# Substitutions in a minibinder against a peptidase A2 domain-containing protein

The target is a bacterial peptidase A2 domain-containing protein.

Target sequence: MKIHVREGLPFVTVALVYQGKKLELAEVLIDTGSAGTIFSSDKVASIGLVAEPHDPIHQIRGVGGYEFVFIKRINGLIMGTVEVNDFEIEIGAMDYGFGIEGIIGMDFLRQGKIIIDLERLELKEGNK

Starting binder sequence: PEKTVKFRKKDLILLQMILVKMKYVADKVEKGENQEEAFEEFKEIVELMGMFIGNLEEELEAQ

All structures and changes in binding described here are computed predictions, not measurements.

## M17Q

The first parent, meaning the best design so far, is the starting binder. Its M17, in helix 1, rests against target I57, V69 and F70. The M17Q change is predicted to hurt binding, so methionine stays. Glutamine cannot be placed reliably, but a polar amide probably suits this hydrophobic patch poorly.

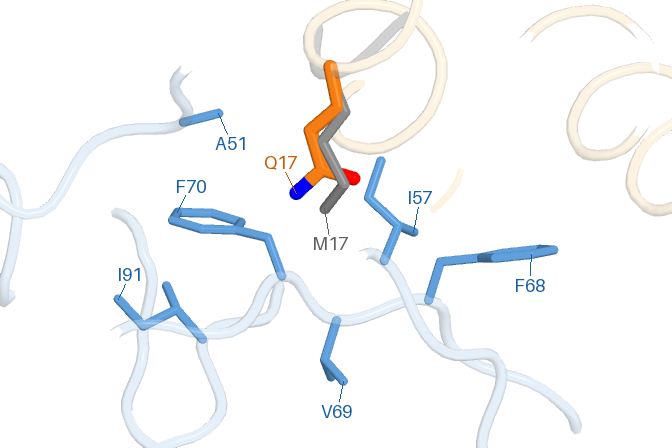
M17Q near target I57, V69 and F70, with the old side chain in gray, the new one in orange and target residues in blue. The close-ups each come from a single predicted structure, whose polar contacts are dashed; a bond that most other predictions lack is treated as absent in the text.

## K9Y

Binder K9, in helix 1, forms a salt bridge with target D42 and touches A93 and D95. With K9Y, the binder is expected to bind about as strongly, and the parent stands. Tyrosine keeps only the A93 contact, which suggests that the salt bridge contributes little.

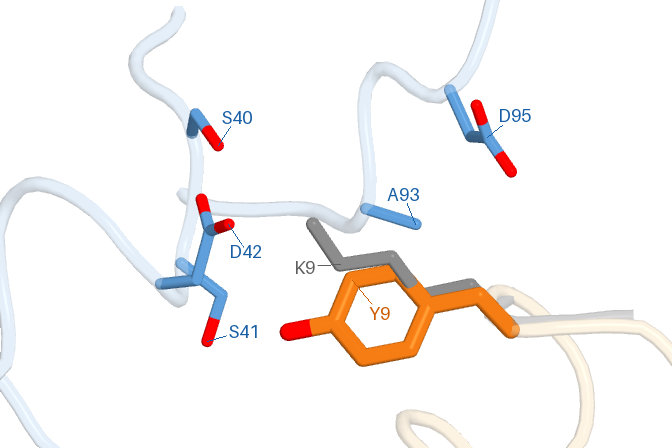
K9Y beside target D42, A93 and D95.

## F52Y

Binder F52, in helix 2, has no lasting contact with the target. Placed in the parent, F52Y seems favorable to predicted binding, and it is carried forward. Tyrosine lies against target F68, and this added aromatic contact may explain the gain.

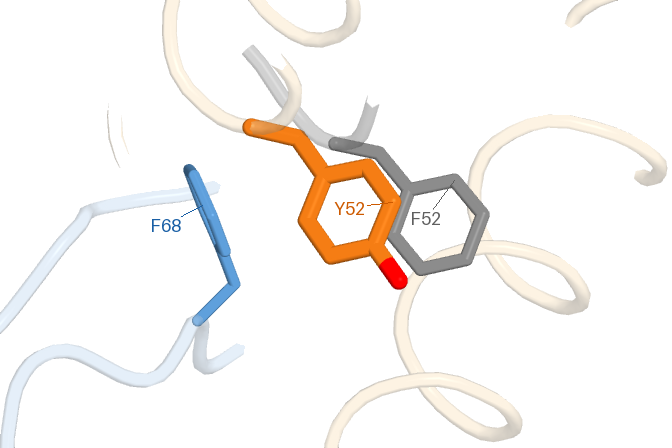
F52Y beside target F68.

## E37F and N55Y

In helix 2, binder E37 touches and hydrogen-bonds to target H54, while binder N55 hydrogen-bonds to target Q59 and leans on Y66. Relative to the parent, E37F with N55Y gives a poorer predicted binder, and both are dropped.

The new rings still meet H54 and Y66, but both hydrogen bonds disappear. Binder Y24 also loses its bond to target H54, and binder K10 its contact with target E67. Lost polar pairing is a plausible cause, though neither substitution can be singled out.

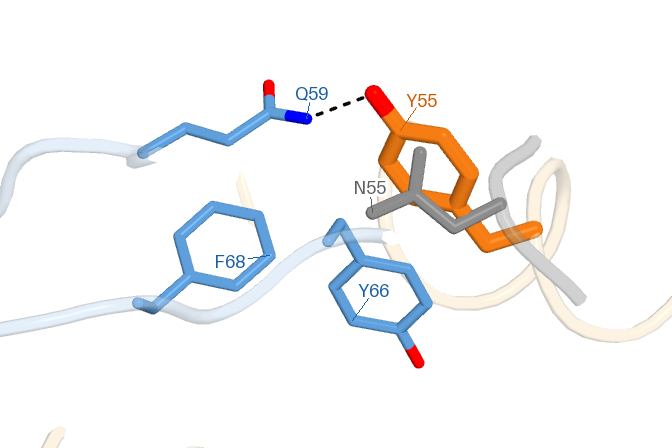
N55Y among target Q59, Y66 and F68.

## E44Y

Binder E44, in helix 2, only grazes target I57. E44Y likely leaves modelled complex formation unaffected and is not kept. Tyrosine hydrogen-bonds to the I57 backbone, and binder M17 and M51 gain contacts with target F68 and Q59, respectively. The contacts do not explain why no benefit follows.

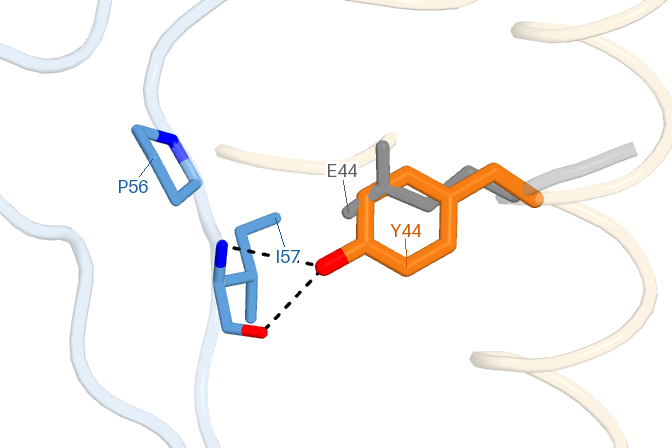
E44Y next to target P56 and I57.

## M17R and E41R

Binder M17 sits on target I57, V69 and F70, and binder E41, in helix 2, lies against target H54. With M17R and E41R, the modelled complex seems more loosely bound, so the parent remains.

R17 hydrogen-bonds to target S41 and touches A51 and F70, but leaves I57 and V69. Binder R41 still meets H54. Binder K9 loses target A93 and D95, and binder K10 loses a bond to the target G64 backbone. A charge in the hydrophobic patch may be costly, although this variant does not separate the two arginines.

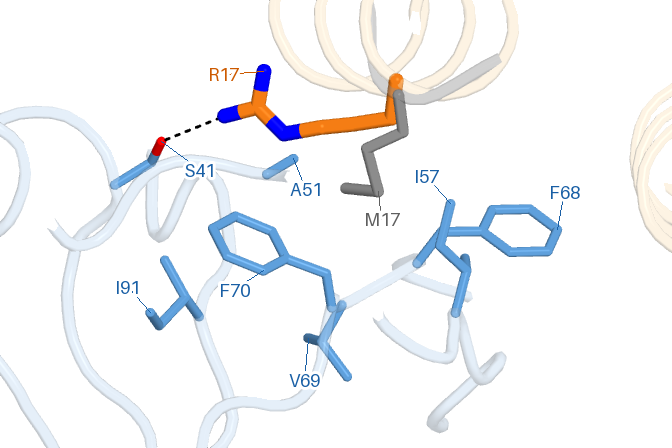
M17R among target S41, A51, I57, V69 and F70.

## Y24T

Binder Y24, in helix 1, covers target P53 and H54 and hydrogen-bonds to the latter. The Y24T change is computed to hurt binding and is set aside. Threonine reaches only P53, while binder M17 gains target F68. The cost could come from losing H54 or from placing a β-branched residue in a helix.

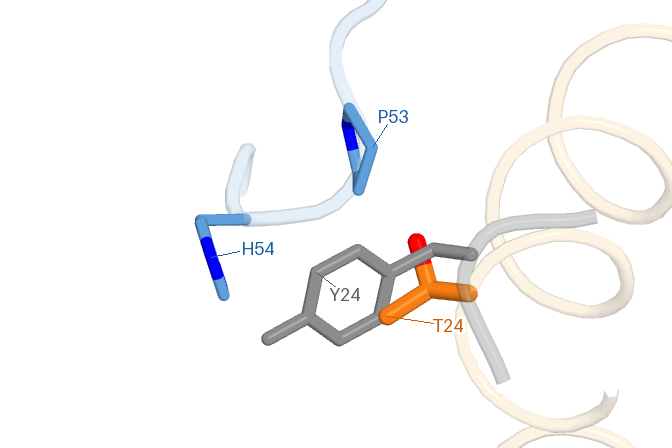
Y24T beside target P53 and H54.

## M17F

This variant puts a ring in place of binder M17, which contacts target I57, V69 and F70. With M17F, the binder is expected to bind less strongly, and methionine is retained. Phenylalanine keeps all three contacts and adds target A51, so hydrophobicity alone appears insufficient. The site may need a side chain that is flexible as well as nonpolar, which also fits the glutamine and arginine results.

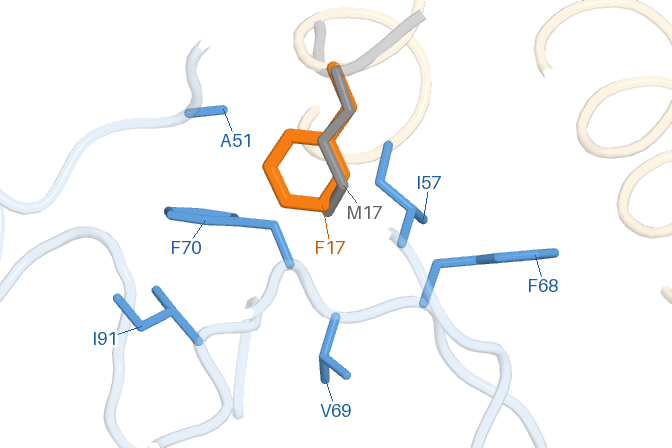
M17F among target A51, I57, V69 and F70.

## K10Q and N55V

Binder K10, in helix 1, hydrogen-bonds to the backbone of target G64 and Y66 and touches E67. Binder N55 bonds to target Q59 and rests on Y66. In the parent, K10Q with N55V seems unfavorable to predicted binding, and neither is kept.

Q10 merely brushes target Y66 and A93, and V55 skims target Q59 and F68. Binder M17 gains F68, but the hydrogen bonds lost at one or both sites probably matter more.

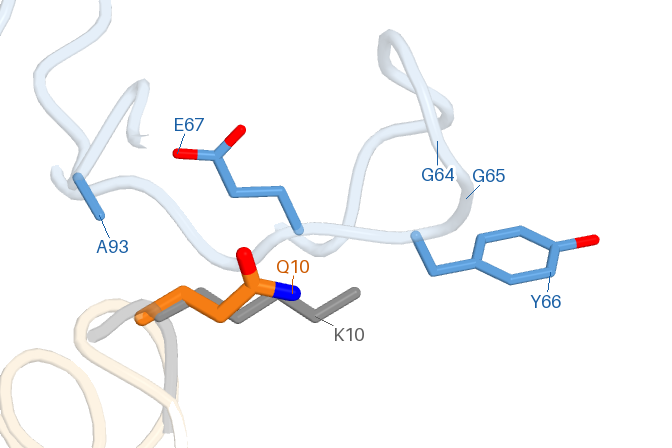
K10Q near target G64, Y66, E67 and A93.

## Y24F

This substitution removes the hydroxyl from binder Y24, which lies on target P53 and H54 and bonds to H54. Relative to the parent, Y24F gives an equivalent predicted binder, so tyrosine stays. The ring still touches both residues, suggesting that the hydrogen bond is dispensable.

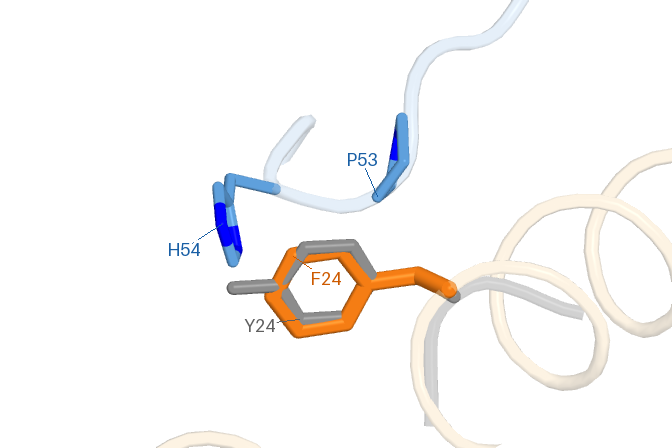
Y24F beside target P53 and H54.

## Y24A

Here binder Y24 gives up the whole ring that meets target P53 and H54. Y24A likely has little effect on computed complex formation, and the parent is unchanged. Alanine touches only P53, and binder K10 loses target E67. Since alanine also lacks the H54 contact, threonine's poor result is more plausibly due to its branching or lower helix propensity.

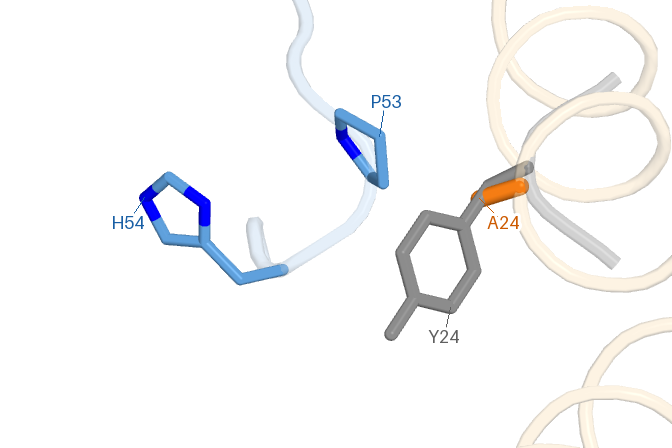
Y24A beside target P53 and H54.

## I13F

Binder I13, in helix 1, contacts only target A93. With I13F, the predicted complex seems more tightly bound, and this variant becomes the parent.

Phenylalanine reaches target S41, F70, I91 and G92 as well as A93, and binder M17 gains target F68. The larger ring appears to fill a mostly nonpolar recess that isoleucine leaves open. That seems to outweigh the losses nearby: binder K9 parts from target D42 and A93, and binder K10 from target E67.

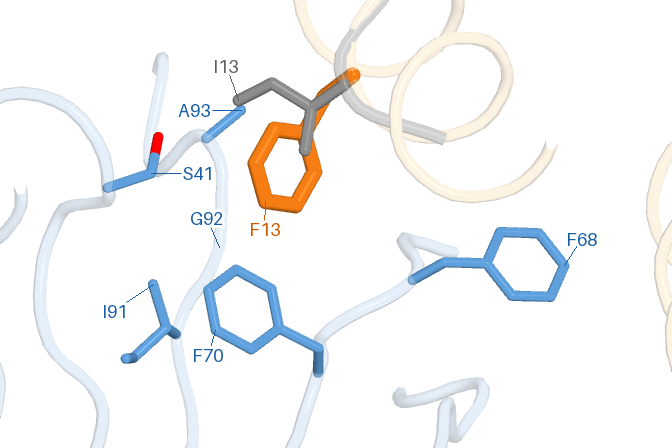
I13F among target S41, F70, I91, G92 and A93.

## E41I

In this parent, binder E41 touches and hydrogen-bonds to target H54. The E41I change is predicted to help binding and is carried forward. Isoleucine makes only glancing contact with target P53 and H54, so contacts do not readily explain the gain. One possibility is that a nonpolar side chain is less costly than a carboxylate to shield from water.

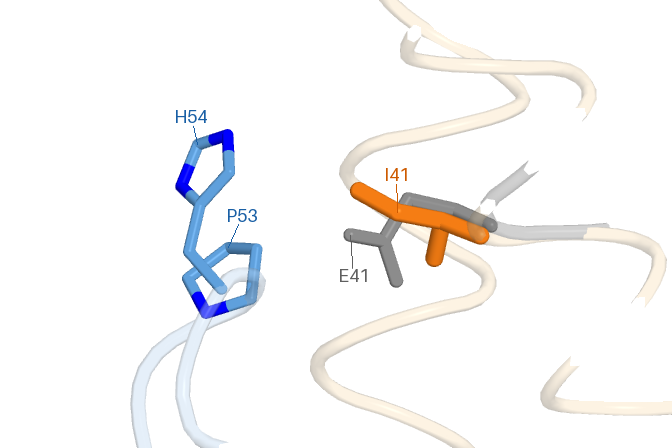
E41I near target P53 and H54.

## K10A and K21R

Binder K10 bonds to the backbone of target G64 and Y66. Binder K21, also in helix 1, bonds to the backbone of target P53 and D55 and lies along P53 and I57. With K10A and K21R, the binder is expected to bind less strongly, and the pair is dropped.

Arginine reproduces the contacts of K21, while alanine loses its bonds and scarcely reaches target E67 and A93. Binder R8 picks up the Y66 backbone, but binder Y52 leaves target F68. Either substitution could be responsible.

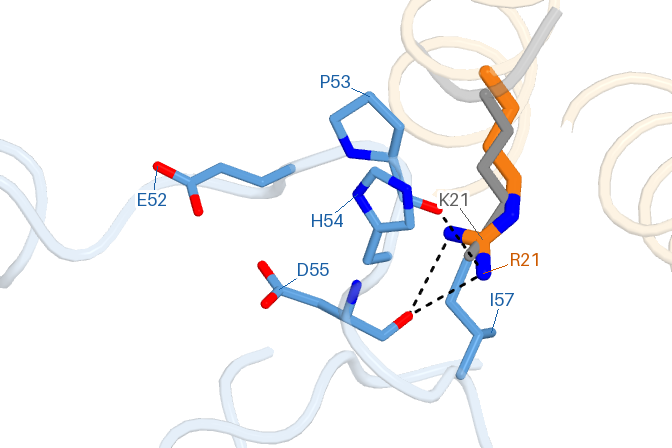
K21R near target P53, D55 and I57.

## E44D

Binder E44 lightly brushes target D55, P56 and I57. Placed in the parent, E44D seems inconsequential for predicted binding and is not adopted. The shorter aspartate makes no persistent contact. Together with E44Y, this suggests a tolerant position at the edge of the interface.

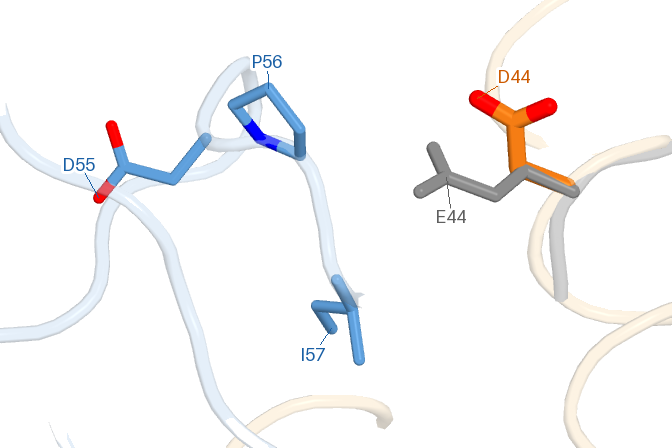
E44D near target D55, P56 and I57.

## F13N and Y24M

Binder F13 contacts target S41, F70, I91, G92 and A93, while binder Y24 covers target P53 and H54 and bonds to H54. Relative to the parent, F13N with Y24M makes a poorer predicted binder, so both rings stay.

Asparagine bonds to S41 and touches A93 but gives up the rest. M24 keeps both neighbors without the hydrogen bond. Binder K9 regains A93, and binder M17 loses target F68. Emptying the recess is the likelier cause, given I13F, although Y24M is not tested alone.

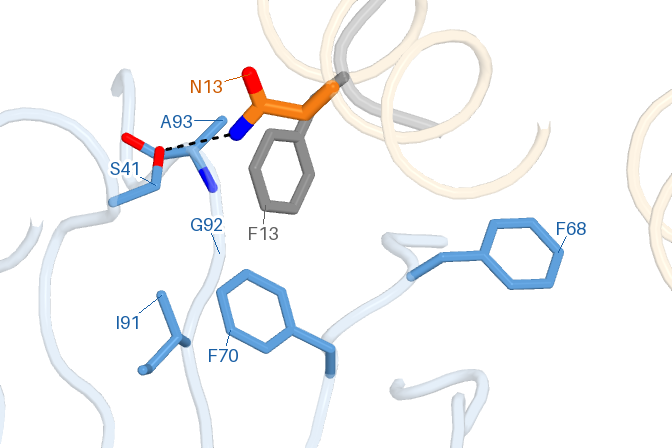
F13N among target S41, F70, I91 and A93.

## K10A and E37D

Binder K10 bonds to the backbone of target G64 and Y66, and binder E37 touches and bonds to target H54. K10A with E37D likely favors modelled complex formation, and both are kept.

Alanine only grazes target E67 and A93, but binder R8, in a loop, takes over both backbone bonds. Aspartate preserves the interactions with H54, and binder I41 settles against that residue. Compensation by R8 and a closer fit around H54 may both contribute, so neither substitution gets sole credit.

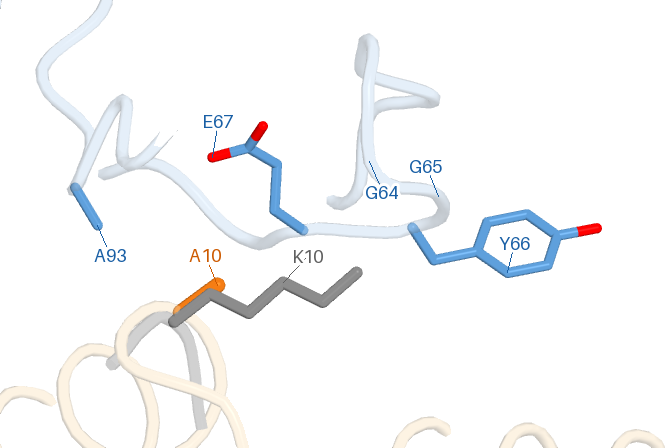
K10A near target G64, Y66, E67 and A93.

## The design with K10A, I13F, E37D, E41I and F52Y

The best design overall, predicted to bind far better than the start, is: PEKTVKFRKADLFLLQMILVKMKYVADKVEKGENQEDAFEIFKEIVELMGMYIGNLEEELEAQ

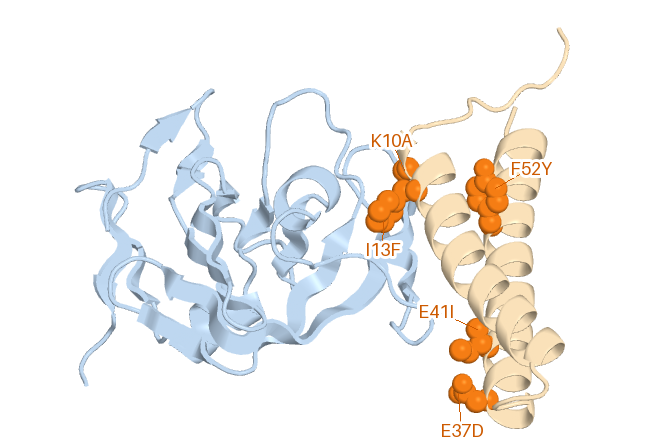
The whole final complex, with the target in pale blue, the binder in pale orange and side chains that differ from the start as orange spheres.

The predictions favor a nonpolar core over the target's strands: an aromatic ring at binder position 13 against target F70 and I91, and flexible methionine at 17 against target I57, F68, V69 and F70. Binder L14, L48, M51 and Y52 gather around target F68.

At the target's P53–D55 loop, they favor binder V20 and I41 for nonpolar contact, K21 for backbone hydrogen bonds, and an acidic residue at 37 for target H54. They also favor a donor such as binder R8 for the target G64 and Y66 backbone, and keeping binder N55 opposite target Q59.

Binder positions 9 and 44 tolerate the substitutions tried, and 24 accepts phenylalanine or alanine. The predictions argue against threonine at 24 and polar or rigid aromatic residues at 17. Less certainly, because the evidence comes from paired substitutions, they disfavor a small polar residue at 13, arginine at 21, and hydrophobic replacements at 37 and 55.